Designing a minibinder for a cysteine-rich CPCC domain-containing protein

The target is a cysteine-rich CPCC domain-containing protein, possibly a single domain of it, with this sequence: MNKSKKNIIIIDGSEFVHCPVCGTLTAVYDICDKCGWQNTGETNIDGGPNHMTLAEAKKAYAEGREIN

The starting binder has 79 residues: SEEARARARRNAEINEIVRKRAAMMRRKAREYYTGSARLDRLRDEMLREIDAALAMPEPNEKDRTLFDILSRYKKAAAQ

Modelled complex:
């Protein structure tokens, strides 16, 4: 399993990640409370829950636009 | 065919994500949606919707439905 989830943090037996869009610590598979990105580790847009790619979301967030 | 195998691998990956998302959602509902009759009702309703979503045949549809459930119940619980 070398394609690791390197940024996963374990807190009280639960997995957390820094949101790849805004950096907010959020539970893996939860909706980021700050920006609304649905965290799925490295998976994102093709058939996933987000309505745009991660690259598009990062750009929109940096420009102050809504994502998802 | 190679396309069918690729689709199967992608579906398996999505189903694993679906399983983990549902587990996180159920844990969140049980931990946070309690302490009042209103929150207890939201928890029970959310758990039923999760079960219904997991019964859907298409993996991406399951995950999109779980996302919609999570979003709606986070808003409802905050009211």
């Amino acid at each position: 399993m070398n394609k690791s989830k390197k940024n996963i943090i374990i807190i009280d037996g639960s997995e957390f990640v820094h949101c790849p869009v805004c950096g907010t610590l959020t539970a893996v598979y939860d909706i980021c409370d700050k920006c609304g990105w649905q965290n799925t580790g490295e998976t994102n847009i093709d058939g996933g829950p987000n309505h745009m790619t991660l690259a598009e979301a990062k750009k929109a967030y940096a420009e102050g636009r809504e994502i998802n | 065919s190679e396309e069918a195998r690729a689709r199967a691998r992608r579906n398996a990956e999505i189903n694993e994500i679906v399983r983990k998302r549902a587990a996180m959602m159920r844990r969140k509902a049980r931990e946070y949606y309690t302490g009042s009759a209103r929150l207890d009702r939201l928890r029970d309703e959310m758990l039923r919707e999760i079960d219904a979503a997991l019964a859907m045949p298409e993996p991406n549809e399951k995950d999109r439905t779980l996302f919609d459930i999570l979003s709606r119940y986070k808003k409802a619980a905050a009211q």

The site lies in the target's loops and includes Tyr29, Ile31, Gln38, Pro49 and the acidic pair Asp30 and Asp33. The binder meets it with helices 1 and 3. All structures and outcomes here are computed predictions, with no binding measured.

Each variant is built on the best design so far, called the reference, and compared with it. Changed residues always belong to the binder, and the residues they touch belong to the target.

Problem. Lys20 in helix 1 rests against target Tyr29. How is binding expected to fare with valine in its place?

Solution. It is likely impaired. No reliable bound arrangement emerges, but valine may be too short to cover the aromatic ring as lysine does.

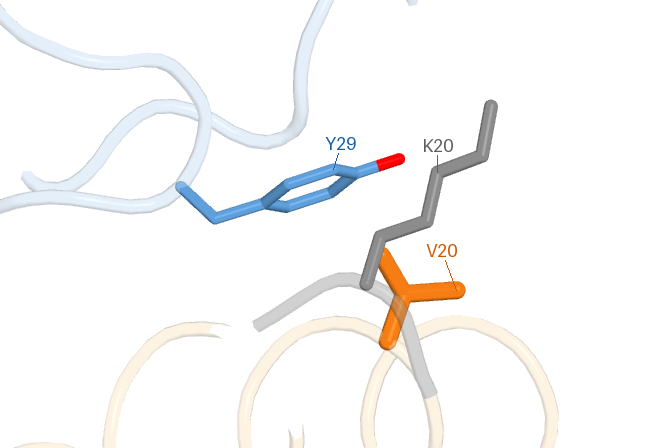
Valine (orange) in place of Lys20 (gray), with target Tyr29 (blue). Each close-up shows one of several predicted models, with close polar atoms joined by dashes; the discussion ignores those that don't recur across predictions.

Problem. In helix 3, Asn60 has no steady partner, while Lys74 forms salt bridges with Asp30 and Asp33 and hydrogen-bonds to the Ile31 backbone. What affinity change is expected from glutamate in place of Asn60 and arginine in place of Lys74?

Solution. A predicted decrease. The binder's placement becomes uncertain, and neither change can be blamed alone.

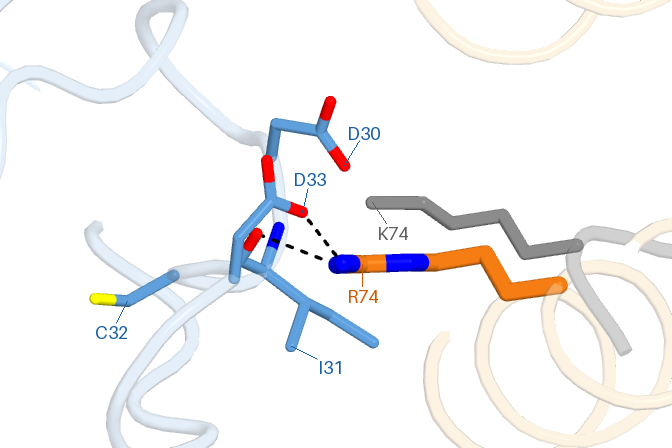
Arginine in place of Lys74, with target Asp30, Ile31 and Asp33.

Problem. In helix 1, Arg21 touches Tyr29 and Gln38 and hydrogen-bonds to the Tyr29 backbone, while Arg27 hydrogen-bonds to Ser14. Does a variant with tyrosine in place of Arg21 and serine in place of Arg27 outperform the reference?

Solution. No, it is predicted to underperform. The modelled complex is too uncertain to show why.

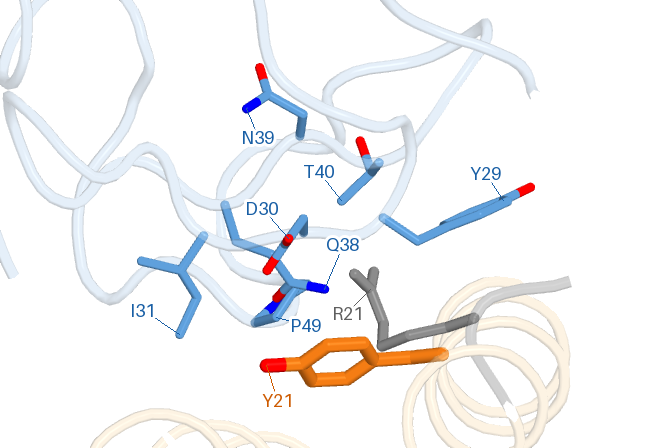
Tyrosine in place of Arg21, with target Tyr29 and Gln38.

Problem. Does serine in place of Arg21, beside Tyr29 and Gln38, with leucine in place of the unengaged Asn60, sacrifice binding strength?

Solution. No, predicted strength is preserved, and the reference stays. Ser21 only grazes those partners, Leu60 meets Gly47 and Gly48, and binder Arg64 gains a hydrogen bond to the Gly48 backbone. Gains and losses may cancel.

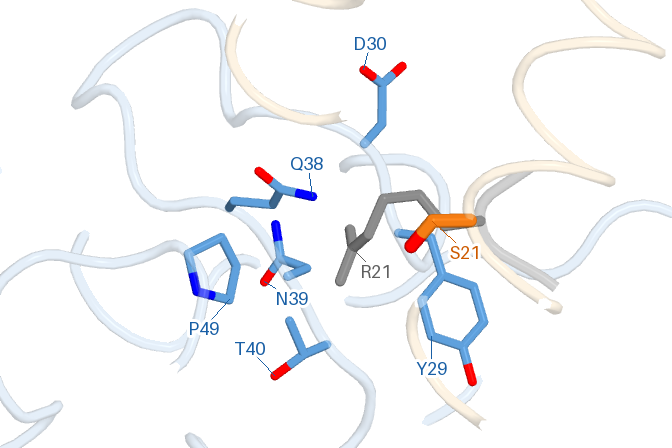
Serine in place of Arg21, with target Tyr29 and Gln38.

Problem. What binding outcome is expected from valine in place of Arg21, the partner of Tyr29 and Gln38?

Solution. Binding is likely improved, and this variant becomes the reference. Val21 keeps only the packing against Tyr29. A compact nonpolar group may suit that ring better than a flexible, charged one, even without the hydrogen bond.

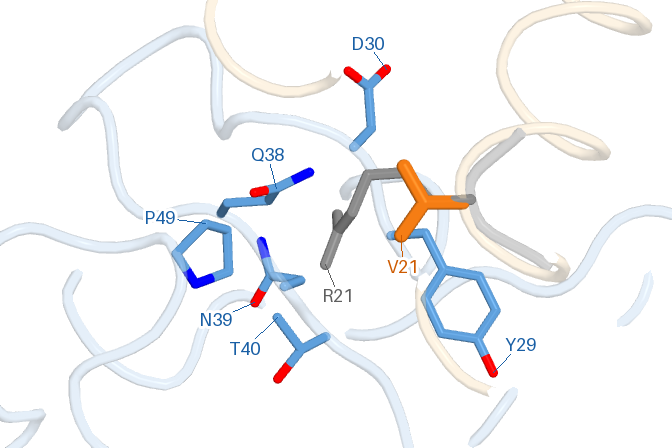
Valine in place of Arg21, with target Tyr29 and Gln38.

Problem. Lys74 still engages Asp30, Asp33 and the Ile31 backbone. What should happen to affinity with arginine in its place?

Solution. A decrease is predicted. Arginine keeps these interactions and also leans on Ile31, so the contacts do not explain the loss.

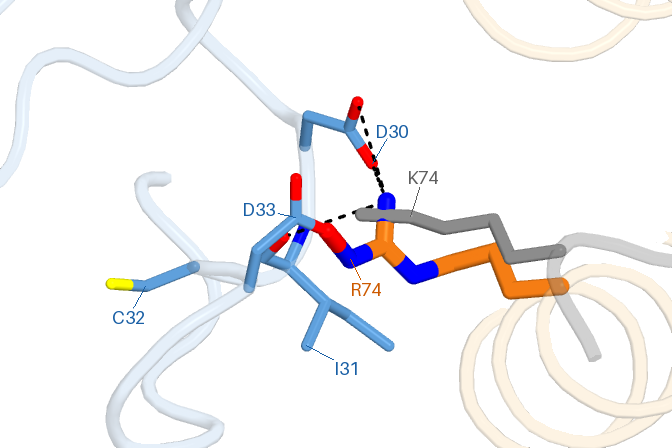
Arginine in place of Lys74, with target Asp30, Ile31 and Asp33.

Problem. Leu70 in helix 3 sits against Asp30 and Ile31. Does arginine in its place outperform the reference?

Solution. No, it is expected to underperform, and the binder finds no dependable position. Burying a charge against nonpolar Ile31 may be costly, despite the nearby aspartate.

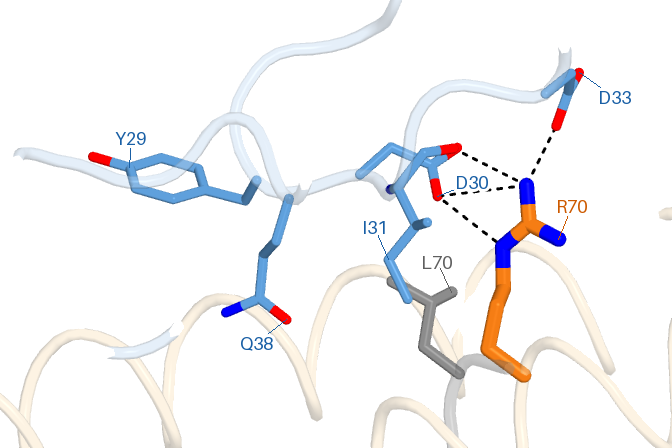
Arginine in place of Leu70, with target Asp30 and Ile31.

Problem. Does methionine in place of Leu70, against the same Asp30 and Ile31, sacrifice binding strength?

Solution. Yes, predicted strength falls. Methionine keeps both contacts, and binder Arg64 gains a hydrogen bond to His51. The contacts give no clear cause, though leucine's branched, less flexible shape may fit better.

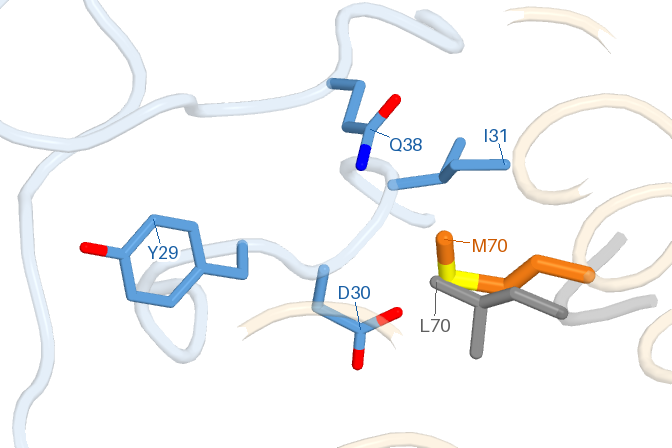
Methionine in place of Leu70, with target Asp30 and Ile31.

Problem. Val21 touches Tyr29, and Asp63 in helix 3 touches Pro49. How should binding fare with methionine in place of Val21 and valine in place of Asp63?

Solution. It is likely impaired. Both positions keep their partners, but other binder residues shift: Arg64 gains Pro49 and Phe67 gains Tyr29, while Met24 loses Asp30 and Leu70 loses Ile31. Either change could be unsettling the fit.

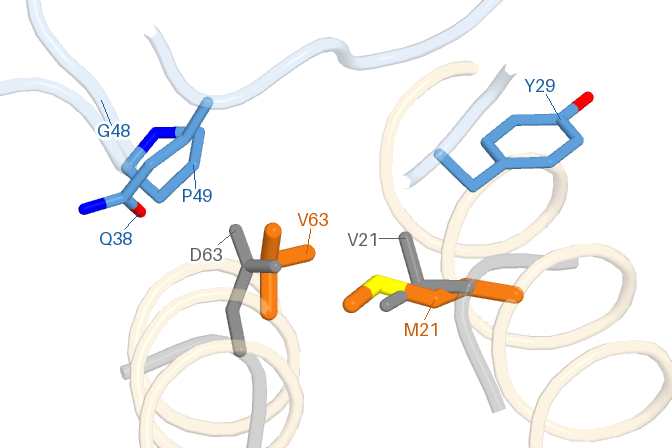
Methionine in place of Val21 and valine in place of Asp63, with target Tyr29 and Pro49.

Problem. Lys28 in helix 1 forms a salt bridge with Asp30. What affinity change is expected from serine in its place, together with methionine in place of Val21 beside Tyr29?

Solution. A large predicted decrease, with no trustworthy complex. Removing the salt bridge plausibly contributes, but its effect is not isolated.

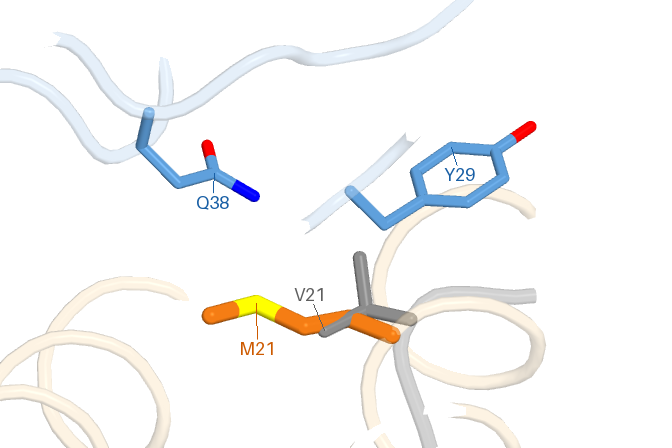
Methionine in place of Val21, with target Tyr29 and Gln38.

Problem. Does isoleucine in place of Lys74, the partner of Asp30, Asp33 and Ile31, outperform the reference?

Solution. No, it is predicted to underperform. Isoleucine only rests on Ile31. Losing lysine's polar interactions probably outweighs a new hydrogen bond from binder Arg64 to the Gly48 backbone.

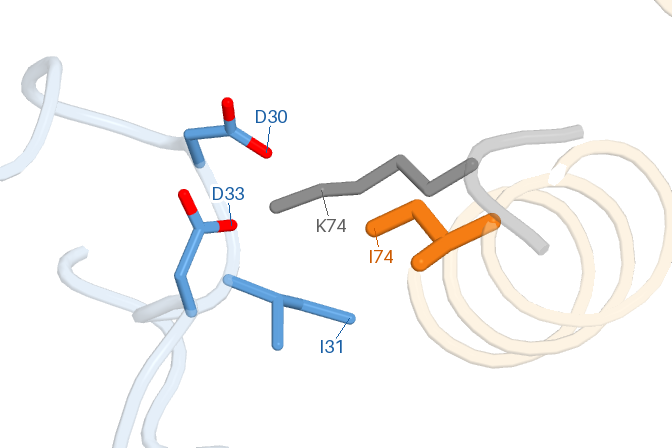
Isoleucine in place of Lys74, with target Asp30, Ile31 and Asp33.

Problem. Arg27 hydrogen-bonds to Ser14, and Lys74 bridges the acidic pair. Do valine in place of Arg27 and asparagine in place of Lys74 sacrifice binding strength?

Solution. No, modelled strength holds, and the reference stays. Val27 has no steady partner, and Asn74 hydrogen-bonds to Asp30. That bond may partly replace the salt bridges, or valine may compensate indirectly.

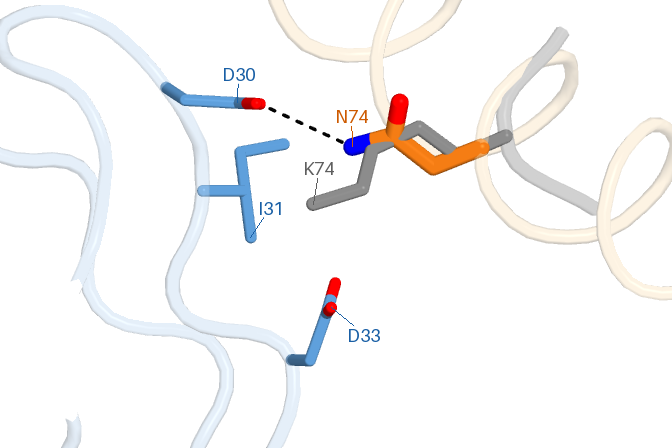
Asparagine in place of Lys74, with target Asp30, Ile31 and Asp33.

Problem. Arg64 in helix 3 lies against His51. What binding outcome is expected from lysine in its place, plus tyrosine in place of Lys74 at the acidic pair?

Solution. Binding is likely impaired. Lys64 touches Pro49 and hydrogen-bonds to the Gly48 and Asn50 backbones, and binder Asp68 bonds to His51. Tyr74 offers only a hydrogen bond to Asp30, and its bulk may fit poorly there.

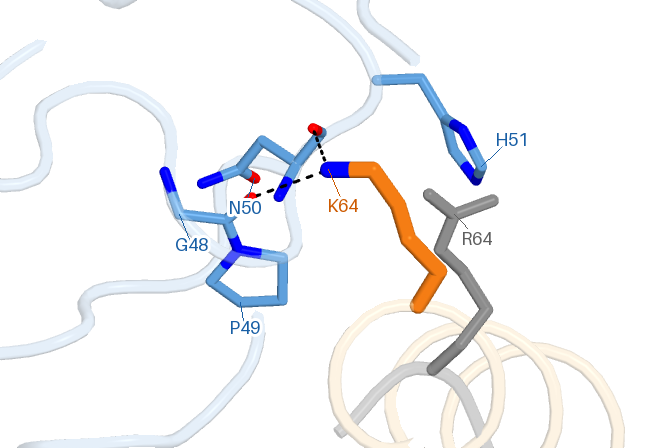
Lysine in place of Arg64, with target Gly48, Pro49, Asn50 and His51.

Problem. In helix 3, Asp63 touches Pro49, and Phe67 lies against Ile31, Gln38 and Pro49. What affinity change is expected from serine in place of Asp63 and histidine in place of Phe67?

Solution. A large predicted increase, and both changes join Val21 in the reference. Ser63 still touches Pro49. His67 contacts Ile31, Pro49 and target Asn68, and hydrogen-bonds to Gln38. A ring that can hydrogen-bond may suit this partly polar surface, and serine removes a possibly unfavorable charge, but their contributions cannot be separated.

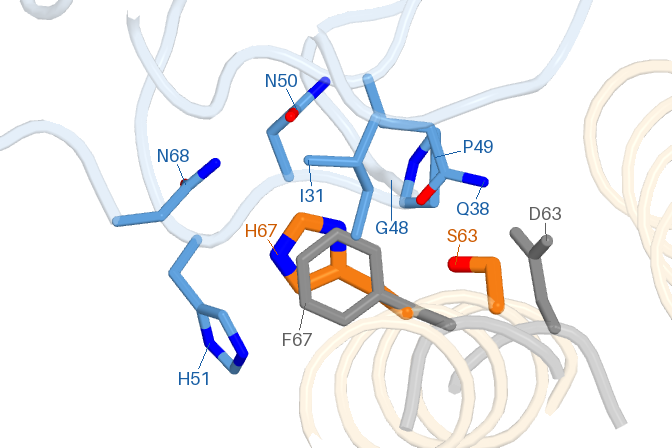
Serine in place of Asp63 and histidine in place of Phe67, with target Ile31, Gln38, Pro49 and Asn68.

Problem. Lys74 retains its bonds to Asp30, Asp33 and Ile31. Does arginine in its place outperform this new reference?

Solution. No, it is predicted to underperform. Again the bonds survive and packing against Ile31 is added. Arginine's broader tip may fit less comfortably, though the contacts do not show this.

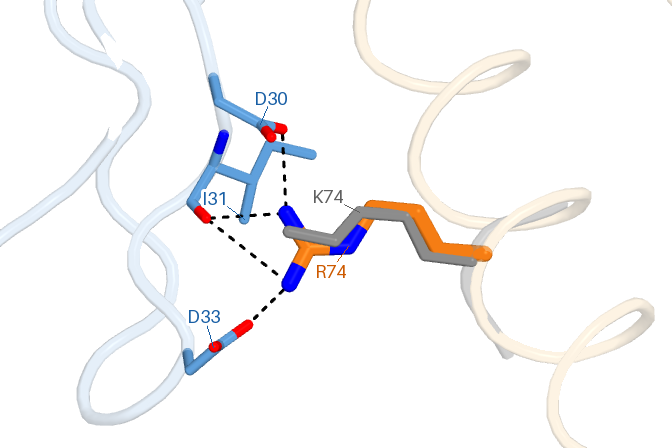
Arginine in place of Lys74, with target Asp30, Ile31 and Asp33.

Problem. Does tyrosine in place of Val21, which rests on Tyr29, sacrifice binding strength?

Solution. Yes, predicted strength drops sharply. Tyr21 touches both Tyr29 and Pro49, but its large, rigid ring probably crowds the interface.

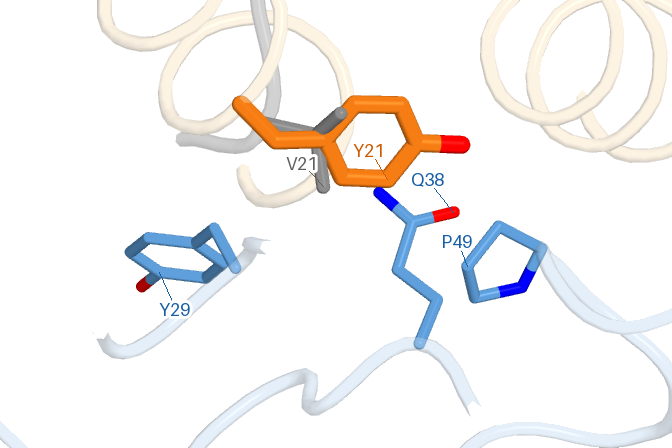
Tyrosine in place of Val21, with target Tyr29, Gln38 and Pro49.

Problem. How should binding fare with histidine in place of Arg64, which lies against His51?

Solution. It is likely comparable, so the reference stays. His64 touches Pro49 and His51 and hydrogen-bonds to the Gly47 and Asn50 backbones. These bonds may do little more than replace bonds to water.

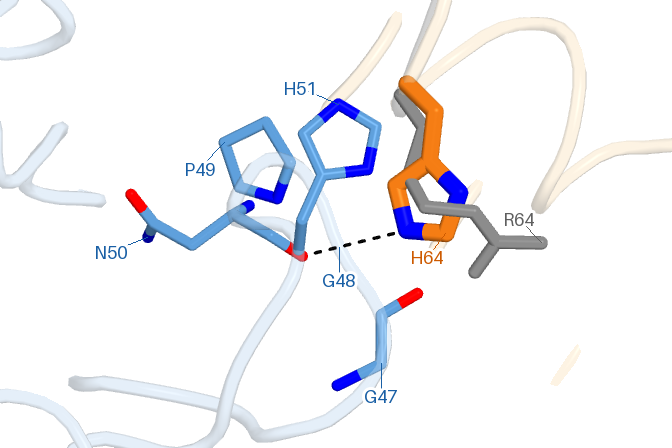
Histidine in place of Arg64, with target Gly47, Pro49, Asn50 and His51.

Problem. What affinity change is expected from glutamine in place of Val21, beside Tyr29, and arginine in place of Lys74, at the acidic pair?

Solution. None to speak of is predicted, and the reference stays. Gln21 meets Pro49 instead, Arg74 keeps lysine's bonds while leaning on Ile31, and binder Glu13 reaches Ile45. Since arginine alone is unfavorable, glutamine may be compensating.

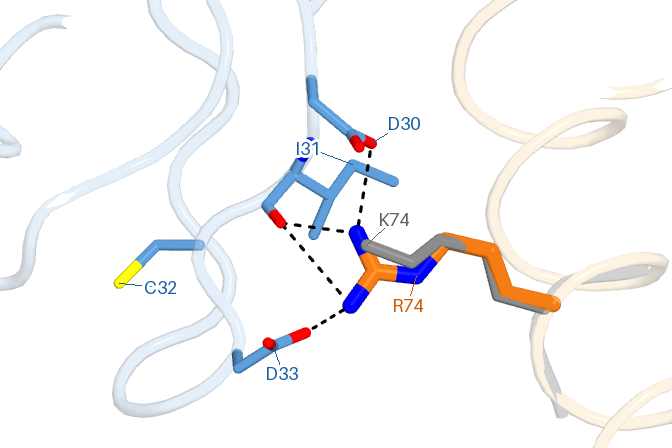
Arginine in place of Lys74, with target Asp30, Ile31 and Asp33.

Problem. Does glutamate in place of the unengaged Asn60, with arginine in place of Lys74 at the acidic pair, outperform the current reference?

Solution. No, they are predicted to perform alike, and neither change is kept. Glu60 touches Gly47, while Arg74 keeps lysine's bonds and presses on Ile31. This pair is unfavorable in the starting design, so its effect seems to depend on the surrounding interface.

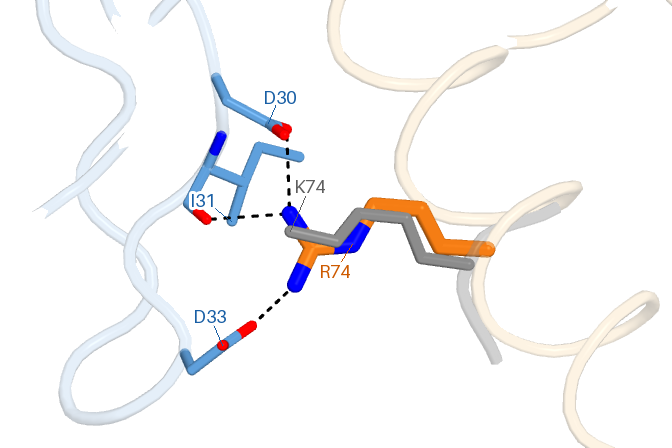
Arginine in place of Lys74, with target Asp30, Ile31 and Asp33.

The best design carries valine in place of Arg21, serine in place of Asp63 and histidine in place of Phe67. Its interface is modelled with confidence, and it is predicted to bind far better than the starting design.

Its sequence is: SEEARARARRNAEINEIVRKVAAMMRRKAREYYTGSARLDRLRDEMLREIDAALAMPEPNEKSRTLHDILSRYKKAAAQ

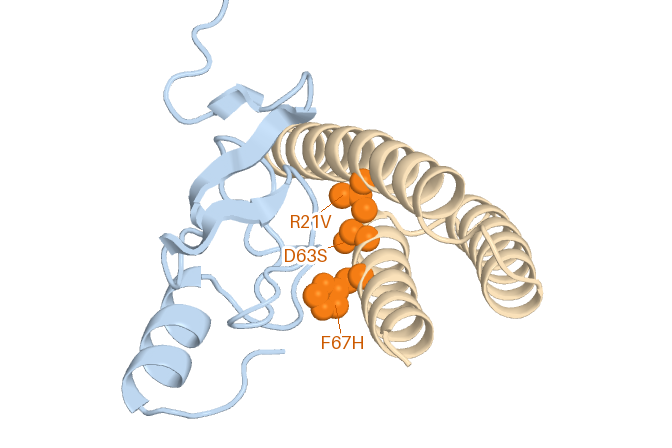
The final complex, with the target pale blue, the binder pale orange and the changed side chains as orange spheres.

On helix 1, the predictions favor covering target Tyr29 with the long side chains of Lys20 and Met24 and a compact valine at 21. Lys28 supplies a positive charge for target Asp30, and Ile17 rests against target Thr40 and Ile45.

On helix 3, they favor small, neutral Ser63 together with His67, both against target Pro49, with histidine hydrogen-bonding to target Gln38. Leucine at 70 suits target Ile31, and lysine at 74 is the safest partner for the acidic pair. Arg64 and Asp68 engage target His51, though position 64 also accepts histidine.

The predictions argue against tyrosine at binder position 21, valine at 20, and arginine or methionine at 70. Methionine at 21 and serine at 28 are suspect, though seen only in paired changes. At 74, isoleucine is unfavorable, and arginine at best breaks even alongside another change. Throughout, the predictions appear to reward a side chain's fit more than extra contacts.